# Substitutions in a minibinder against a DjlA domain protein

The starting design was a 65-residue minibinder of three helices, set against a largely helical surface of a bacterial co-chaperone DjlA N-terminal domain-containing protein.

Target sequence: MIGWLEALKNRLEQERVVRLVANDAALTAELLLLFRVILADGEVEERELEAFRRVCRESFGIEPDAMDGVYRYLQDFAYETSASQATSVFADLPIERRQTLLDHMIEIAGADRDIDPREEKFVKRVADMLDFEIKSNEAG

Starting design: MSLRERALAEMLAHLMFASDEDAEEAFDAYDEVRNAPEEELEEAYEHLLDVLEEVLERYKERRRQ

Here is the predicted structure of the unmutated complex.
């Protein structure tokens, strides 16, 4: 009996944090890509996970204890969402939020001196993609 | 939104679904959009959309297995 009350309280707390994420499309996009980076094929690096937790706490106000619920929400989002729905979430991502996303990816990827080559390549391709968009708009 | 800006948004929306192999294919298609002359831009963009749709379909297949 006491165990189910604790489970309910934990679920309600995670739902609160999930609602914070769901109400911010740019935050949702950042977390999806950040999770993609740390959970890409290969072993999860401890220093990257620590950097991820720090970014979540300091930049997003999300305590590490709530991240299981956020991860499950993002997995369900990816599984349940059509391509057109995912595209509309990111279509209005402001340039400033794109730069913030890049800064966080670089911080997490740079936390581990022995970065996975696949992860490094992915982050460099994202960085190039975001930098090209920023330069093109400014040159315009 | 320009087609190049739309291509960026599509990449951000779909990369979360991509395996390492699918991500490389998507980036290559995105580079084709970025490098396309204006008269070829719409065709390059449509090709990117086809690649990204496949990325999502493969993600869903992996999740079922």
């Amino acid at each position: 009996m006491i165990g189910w009350l604790e489970a309910l309280k934990n679920r309600l707390e995670q739902e609160r944090v999930v609602r914070l994420v769901a109400n911010d499309a740019a935050l949702t996009a950042e977390l999806l890509l950040l999770f993609r980076v740390i959970l890409a094929d290969g072993e999860v690096e401890e220093r990257e996970l620590e950097a991820f937790r720090r970014v979540c706490r300091e930049s997003f106000g999300i305590e590490p204890d709530a991240m299981d619920g956020v991860y499950r929400y993002l997995q369900d989002f990816a599984y349940e969402t059509s391509a057109s729905q995912a595209t509309s979430v990111f279509a209005d991502l402001p340039i400033e939020r794109r730069q913030t996303l890049l800064d966080h990816m670089i911080e997490i990827a740079g936390a581990d001196r022995d970065i996975d080559p696949r992860e490094e390549k992915f982050v460099k391709r994202v960085a190039d993609m975001l930098d090209f968009e920023i330069k093109s708009n400014e040159a315009g | 939104m320009s087609l190049r800006e739309r291509a960026l948004a599509e990449m951000l929306a779909h990369l979360m679904f991509a395996s390492d192999e699918d991500a490389e294919e998507a980036f290559d298609a995105y580079d084709e959009v970025r490098n396309a002359p204006e008269e070829e831009l719409e065709e390059a963009y449509e090709h990117l959309l086809d690649v990204l749709e496949e990325v999502l379909e493969r993600y869903k297949e992996r999740r079922r297995q």

The binder's first helix laid nonpolar side chains against target L32, F90, F122 and M129, and the following loop made backbone hydrogen bonds to target R36. Helix 2 placed F27 on target F122 and V126, while its acidic residues paired with target R36, R118, K121 and R125. Helix 3 rested on target A78, Y79 and A83.

All structures and binding outcomes here were computed, not measured. Each candidate was made from, and compared with, the working design, meaning the best one up to that point. Substitutions always refer to the binder.

## A9I, M11L and K60E

In helix 1, binder A9 touched target A91 and M11 lay on target M129, while K60 in helix 3 only grazed target Y79. With all three replaced, predicted binding was weaker, and the candidate was dropped.

I9 additionally reached target F90, and L11 stayed on target M129. E60 found no lasting partner, and binder E10 lost its packing against target T87. The cost could not be assigned to any single substitution.

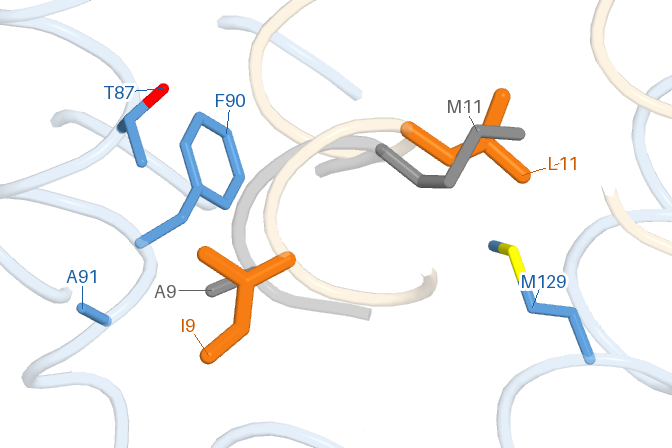
A9I and M11L, with old side chains in gray, new ones in orange, and target T87, F90, A91 and M129 in blue. Throughout, dashed lines are the polar contacts of just the one model drawn; only those that persist from model to model count as bonds in the text.

## Y30K

Binder Y30, in helix 2, leaned against target M129. The lysine version underperformed in silico and was not kept.

K30 still touched M129 and formed a salt bridge with target E133, but binder R34 lost its salt bridge and hydrogen bond to target D128. The new charge pair probably did not repay the loss of those links and of the aromatic ring.

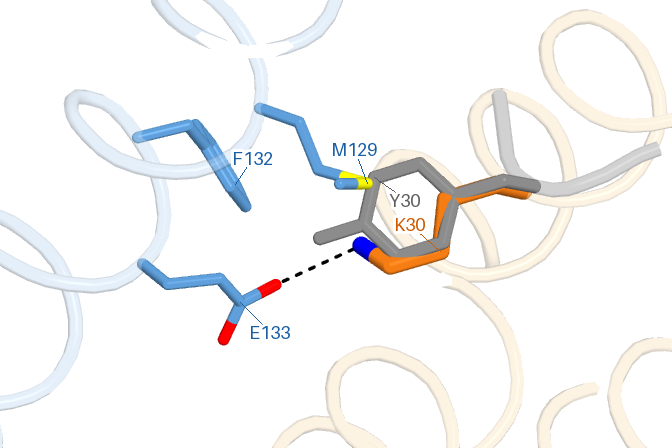
Y30K beside target M129, F132 and E133.

## A18I and F27W

The backbone of binder A18, in the loop, hydrogen-bonded to target R36, and F27 nestled among target F122, R125 and V126. Enlarging both made the candidate far less likely to bind, by the model, and it was set aside.

The binder could no longer be placed reliably. A branched side chain may have strained the loop, or tryptophan may have been too large for the phenylalanine's site.

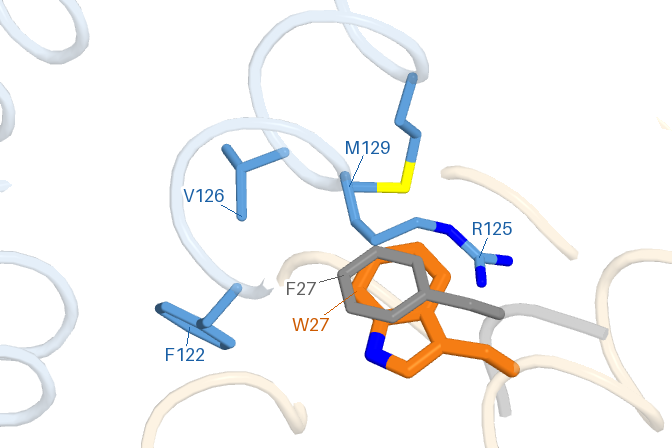
F27W with target F122, R125, V126 and M129.

## L8F and A18K

This candidate changed binder L8, which sat against target M129 and L130, along with A18, the loop's link to target R36. The modelled interface deteriorated sharply, so neither substitution was retained.

No dependable arrangement emerged. Crowding by the phenylalanine ring and repulsion between the lysine and target R36 were both plausible causes.

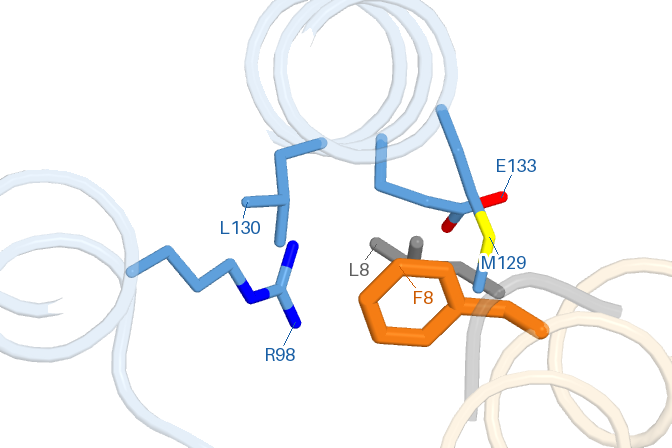
L8F near target R98, M129, L130 and E133.

## A13V, E24Q and R34I

Binder A13 fitted against target A86 and T87. In helix 2, E24 formed salt bridges with target K121 and R125, as R34 did with target D128. The triple substitution was expected to give a much weaker binder and was discarded.

Its position on the target was uncertain. Removing charges at both ends of helix 2 could have loosened it, and valine may have overfilled the alanine's space.

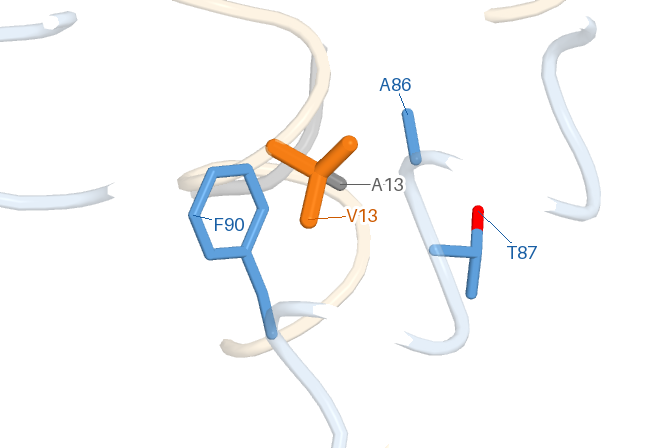
A13V laid onto the earlier design's pose, with target A86, T87 and F90.

## K60R

Binder K60, which brushed target Y79, became arginine. Predicted binding was essentially unchanged, and the lysine stayed.

R60 only skimmed target T81. Elsewhere, binder L12 gained contact with target L130, and R34 lost its hydrogen bond to the backbone of target D128. Position 60 seemed too peripheral for this conservative exchange to matter.

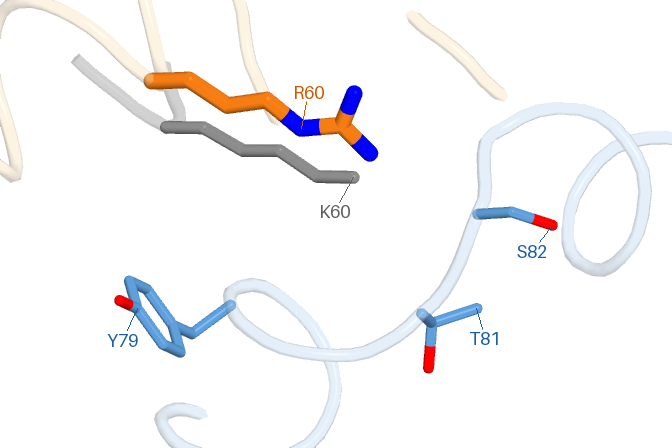
K60R with target Y79, T81 and S82.

## A9I, Y30F and L56Y

One residue changed in each binder helix: A9 on target A91, Y30 on target M129, and L56 on target A83. The modelled interface improved, and all three substitutions entered the working design.

I9 extended to target F90, and F30 kept a ring on M129. Y56 covered target S82 and A83 and hydrogen-bonded to the backbone of target T81. Binder E5 also gained a salt bridge with target R98, although F17 left target A78. Fuller packing and the new polar links probably helped, but no substitution was tested alone, and A9I had also appeared in a candidate that underperformed.

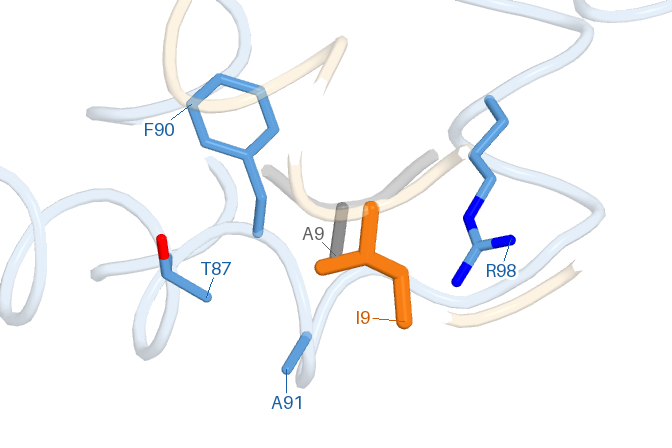
A9I among target T87, F90, A91 and R98.

## D20L

At the start of helix 2, binder D20 formed salt bridges with target R36 and R118. Leucine performed about equally in silico, so the aspartate remained.

L20 settled against target A40, R118 and F122, and binder M16, F17 and F27 picked up packing of their own. Nonpolar contact apparently offset the lost charge pairs.

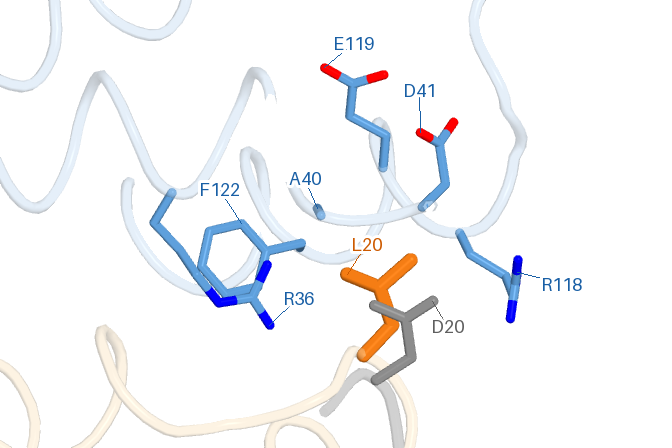
D20L with target R36, A40, R118 and F122.

## R34M

In the working design, binder R34 lay against target F132, near the end of helix 2. Predicted binding was much weaker with methionine, and the arginine was kept.

M34 made no persistent contact, the binder shifted, and its L12 came away from target L130. Arginine's flat, charged tip may have held this end of the helix in a way that a neutral chain could not.

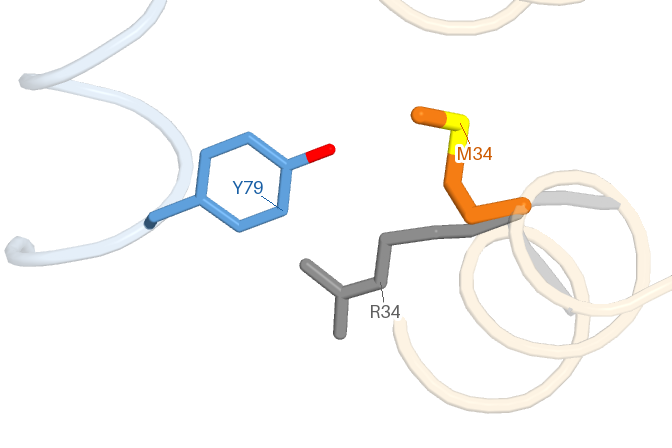
R34M, with the earlier binder laid onto the candidate's pose and target Y79 drawn.

## L15E and D20E

Binder L15 touched target F122 and hydrogen-bonded through its backbone to target R36, while D20 paired with target R36 and R118. With glutamate at both positions, the candidate underperformed by a wide margin in silico and went no further.

The model found no convincing placement. Burying a charge at the largely nonpolar site of L15 seemed the likelier cause, though the longer acid at position 20 may have contributed.

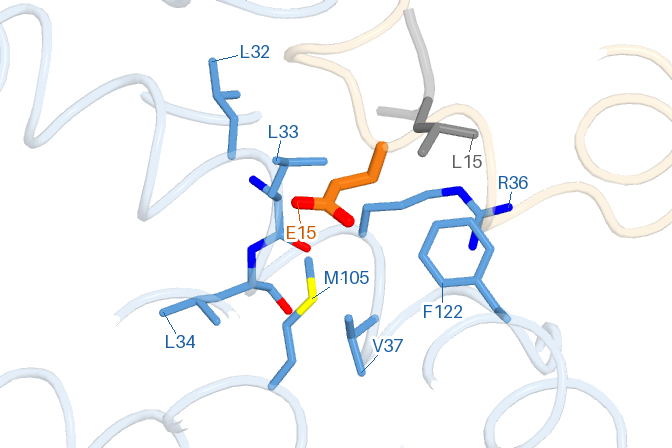
L15E laid onto the earlier design's pose, with target L32, L33, R36, V37 and F122.

## M16I

Late in helix 1, binder M16 contacted target L32 and A86. The isoleucine candidate was expected to be a stronger binder and became the working design.

I16 kept target L32 and exchanged A86 for target L33 and F90. Binder L12 also reached target L33, and F27 reached target M129. The compact, less flexible side chain probably fitted this hydrophobic patch more snugly.

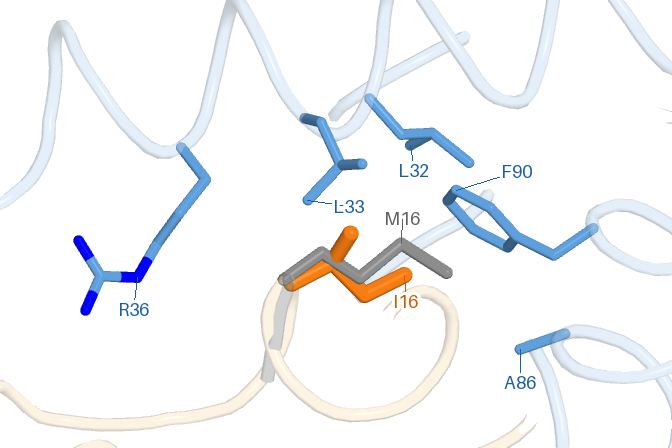
M16I among target L32, L33, R36, A86 and F90.

## K60R after M16I

By now binder K60 had no regular partner on the target. Arginine again left the modelled interface about as it was and was not adopted.

R60 was equally unengaged, which probably explained the lack of effect.

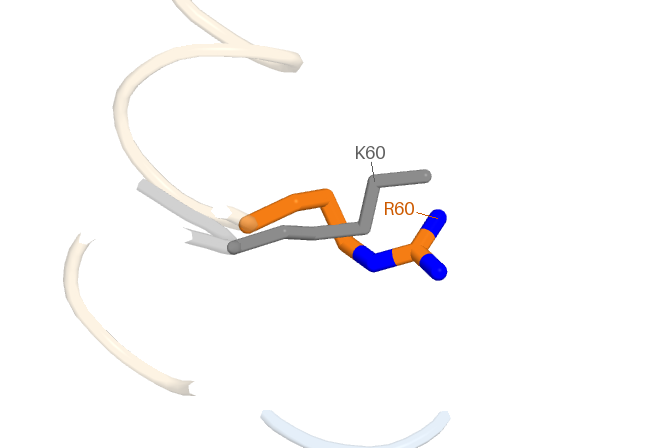
K60R, with no target residue close enough to be drawn.

## H14F, F30Y and R34E

Binder H14 touched target A83, F30 lay on target M129, and R34 now both paired with target D128 and rested on target F132. By the model, changing all three made binding far less likely, and the working design stood.

No trustworthy structure resulted. The charge reversal beside target D128 was a reasonable suspect, but this candidate could not separate it from the two ring changes.

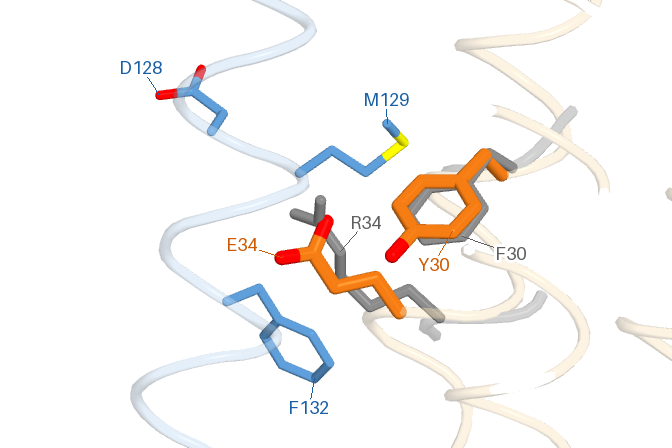
R34E and F30Y with target D128, M129 and F132.

## L15K and A18L

Binder L15 and A18 both offered backbone hydrogen bonds to target R36, and L15 also met target F122. Predicted binding became far weaker, and the pair was rejected.

The binder's placement was unresolved. Lysine, like glutamate before it, may have been unwelcome in the nonpolar surroundings of position 15, and leucine may have crowded the loop. Neither position was changed alone.

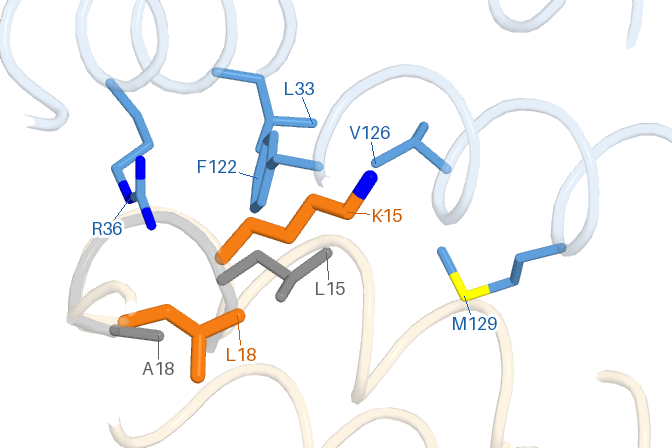
L15K and A18L laid onto the earlier design's pose, with target L33, R36, F122, V126 and M129.

## E5K

Early in helix 1, binder E5 formed a salt bridge with target R98 while lying close to the like-charged target E133. Reversing its charge made the modelled interface deteriorate severely, so glutamate was retained.

The new contacts could not be established. Lysine might have suited E133, but the result suggested that pairing with R98, and not repelling it, mattered more.

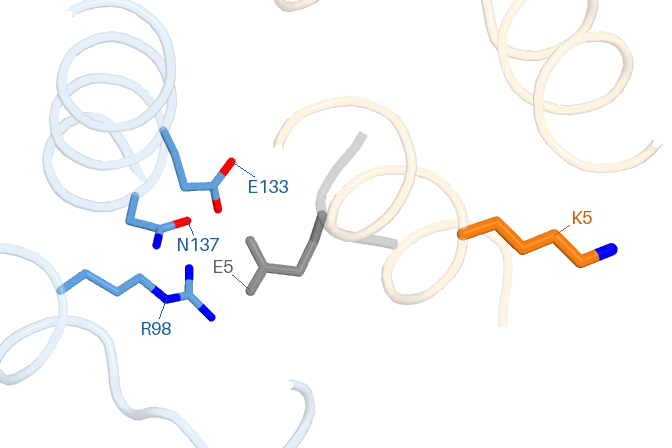
E5K laid onto the earlier design's pose, with target R98, E133 and N137.

## R34E

Binder R34, the partner of target D128 and F132, now had its charge reversed alone. The candidate was expected to be a far weaker binder and was abandoned.

E34 had no stable hold on the target, and the binder adopted a different pose. Repulsion from D128 was plausible, but neutral methionine had also fared badly, pointing to the loss of arginine itself. This substitution could have been enough to explain the result with H14F and F30Y.

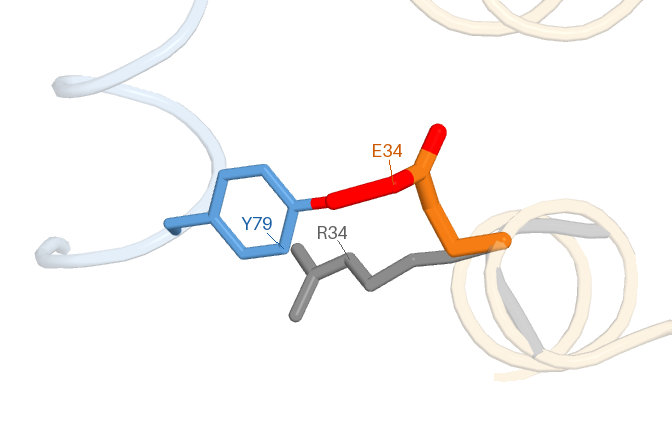
R34E, with the earlier binder laid onto the candidate's pose and target Y79 drawn.

## L8V and M11V

In helix 1, binder L8 touched target M129 and E133, and M11 also lay on M129. The double valine candidate outperformed the working design in silico, and both substitutions were carried forward.

V8 touched only target E133, while V11 stayed on M129. Binder E5 gained packing against E133, and F27 gave up M129 but regained a backbone hydrogen bond with target R125. Smaller side chains may have let the helices settle more comfortably around M129, though neither valine could be credited separately.

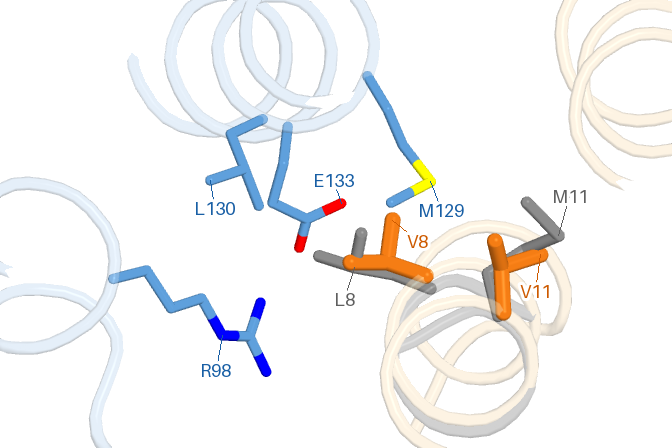
L8V and M11V with target R98, M129, L130 and E133.

## L8V, A9I, M11V, M16I, Y30F and L56Y together

The best design overall carried these six substitutions. Its predicted binding was far stronger than that of the starting design, and its interface was modelled with confidence.

Final design: MSLRERAVIEVLAHLIFASDEDAEEAFDAFDEVRNAPEEELEEAYEHLLDVLEEVYERYKERRRQ

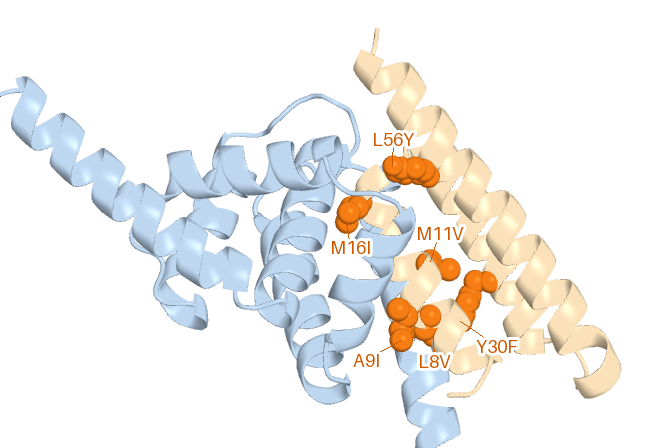
The whole final complex, with the target in pale blue, the binder in pale orange, and side chains that differ from the start as orange spheres.

The predictions favored a hydrophobic core of closely fitted side chains. Binder I9, L12, L15 and I16 covered target L32, L33, F90 and F122, with F27 also on target F122 and F30 on target M129. Isoleucine at 16 was the only gain isolated by a single substitution. Valines at 8 and 11 were favored as a pair, and I9, F30 and the hydrogen-bonding Y56 as a group.

Around that core, the predictions favored matched charges, especially binder E5 facing target R98 and binder R34 beside target D128 and F132. The acids of helix 2 faced target R36, R118, K121 and R125, although position 20 accepted leucine equally well. At position 60, lysine and arginine were interchangeable.

The clearest things to avoid were reversing the charge at 5 and replacing the arginine at 34. Lysine at 30 carried a smaller cost. Charge at 15 and extra bulk at 8, 13, 18 or 27 also looked unfavorable, but that evidence came only from combined substitutions.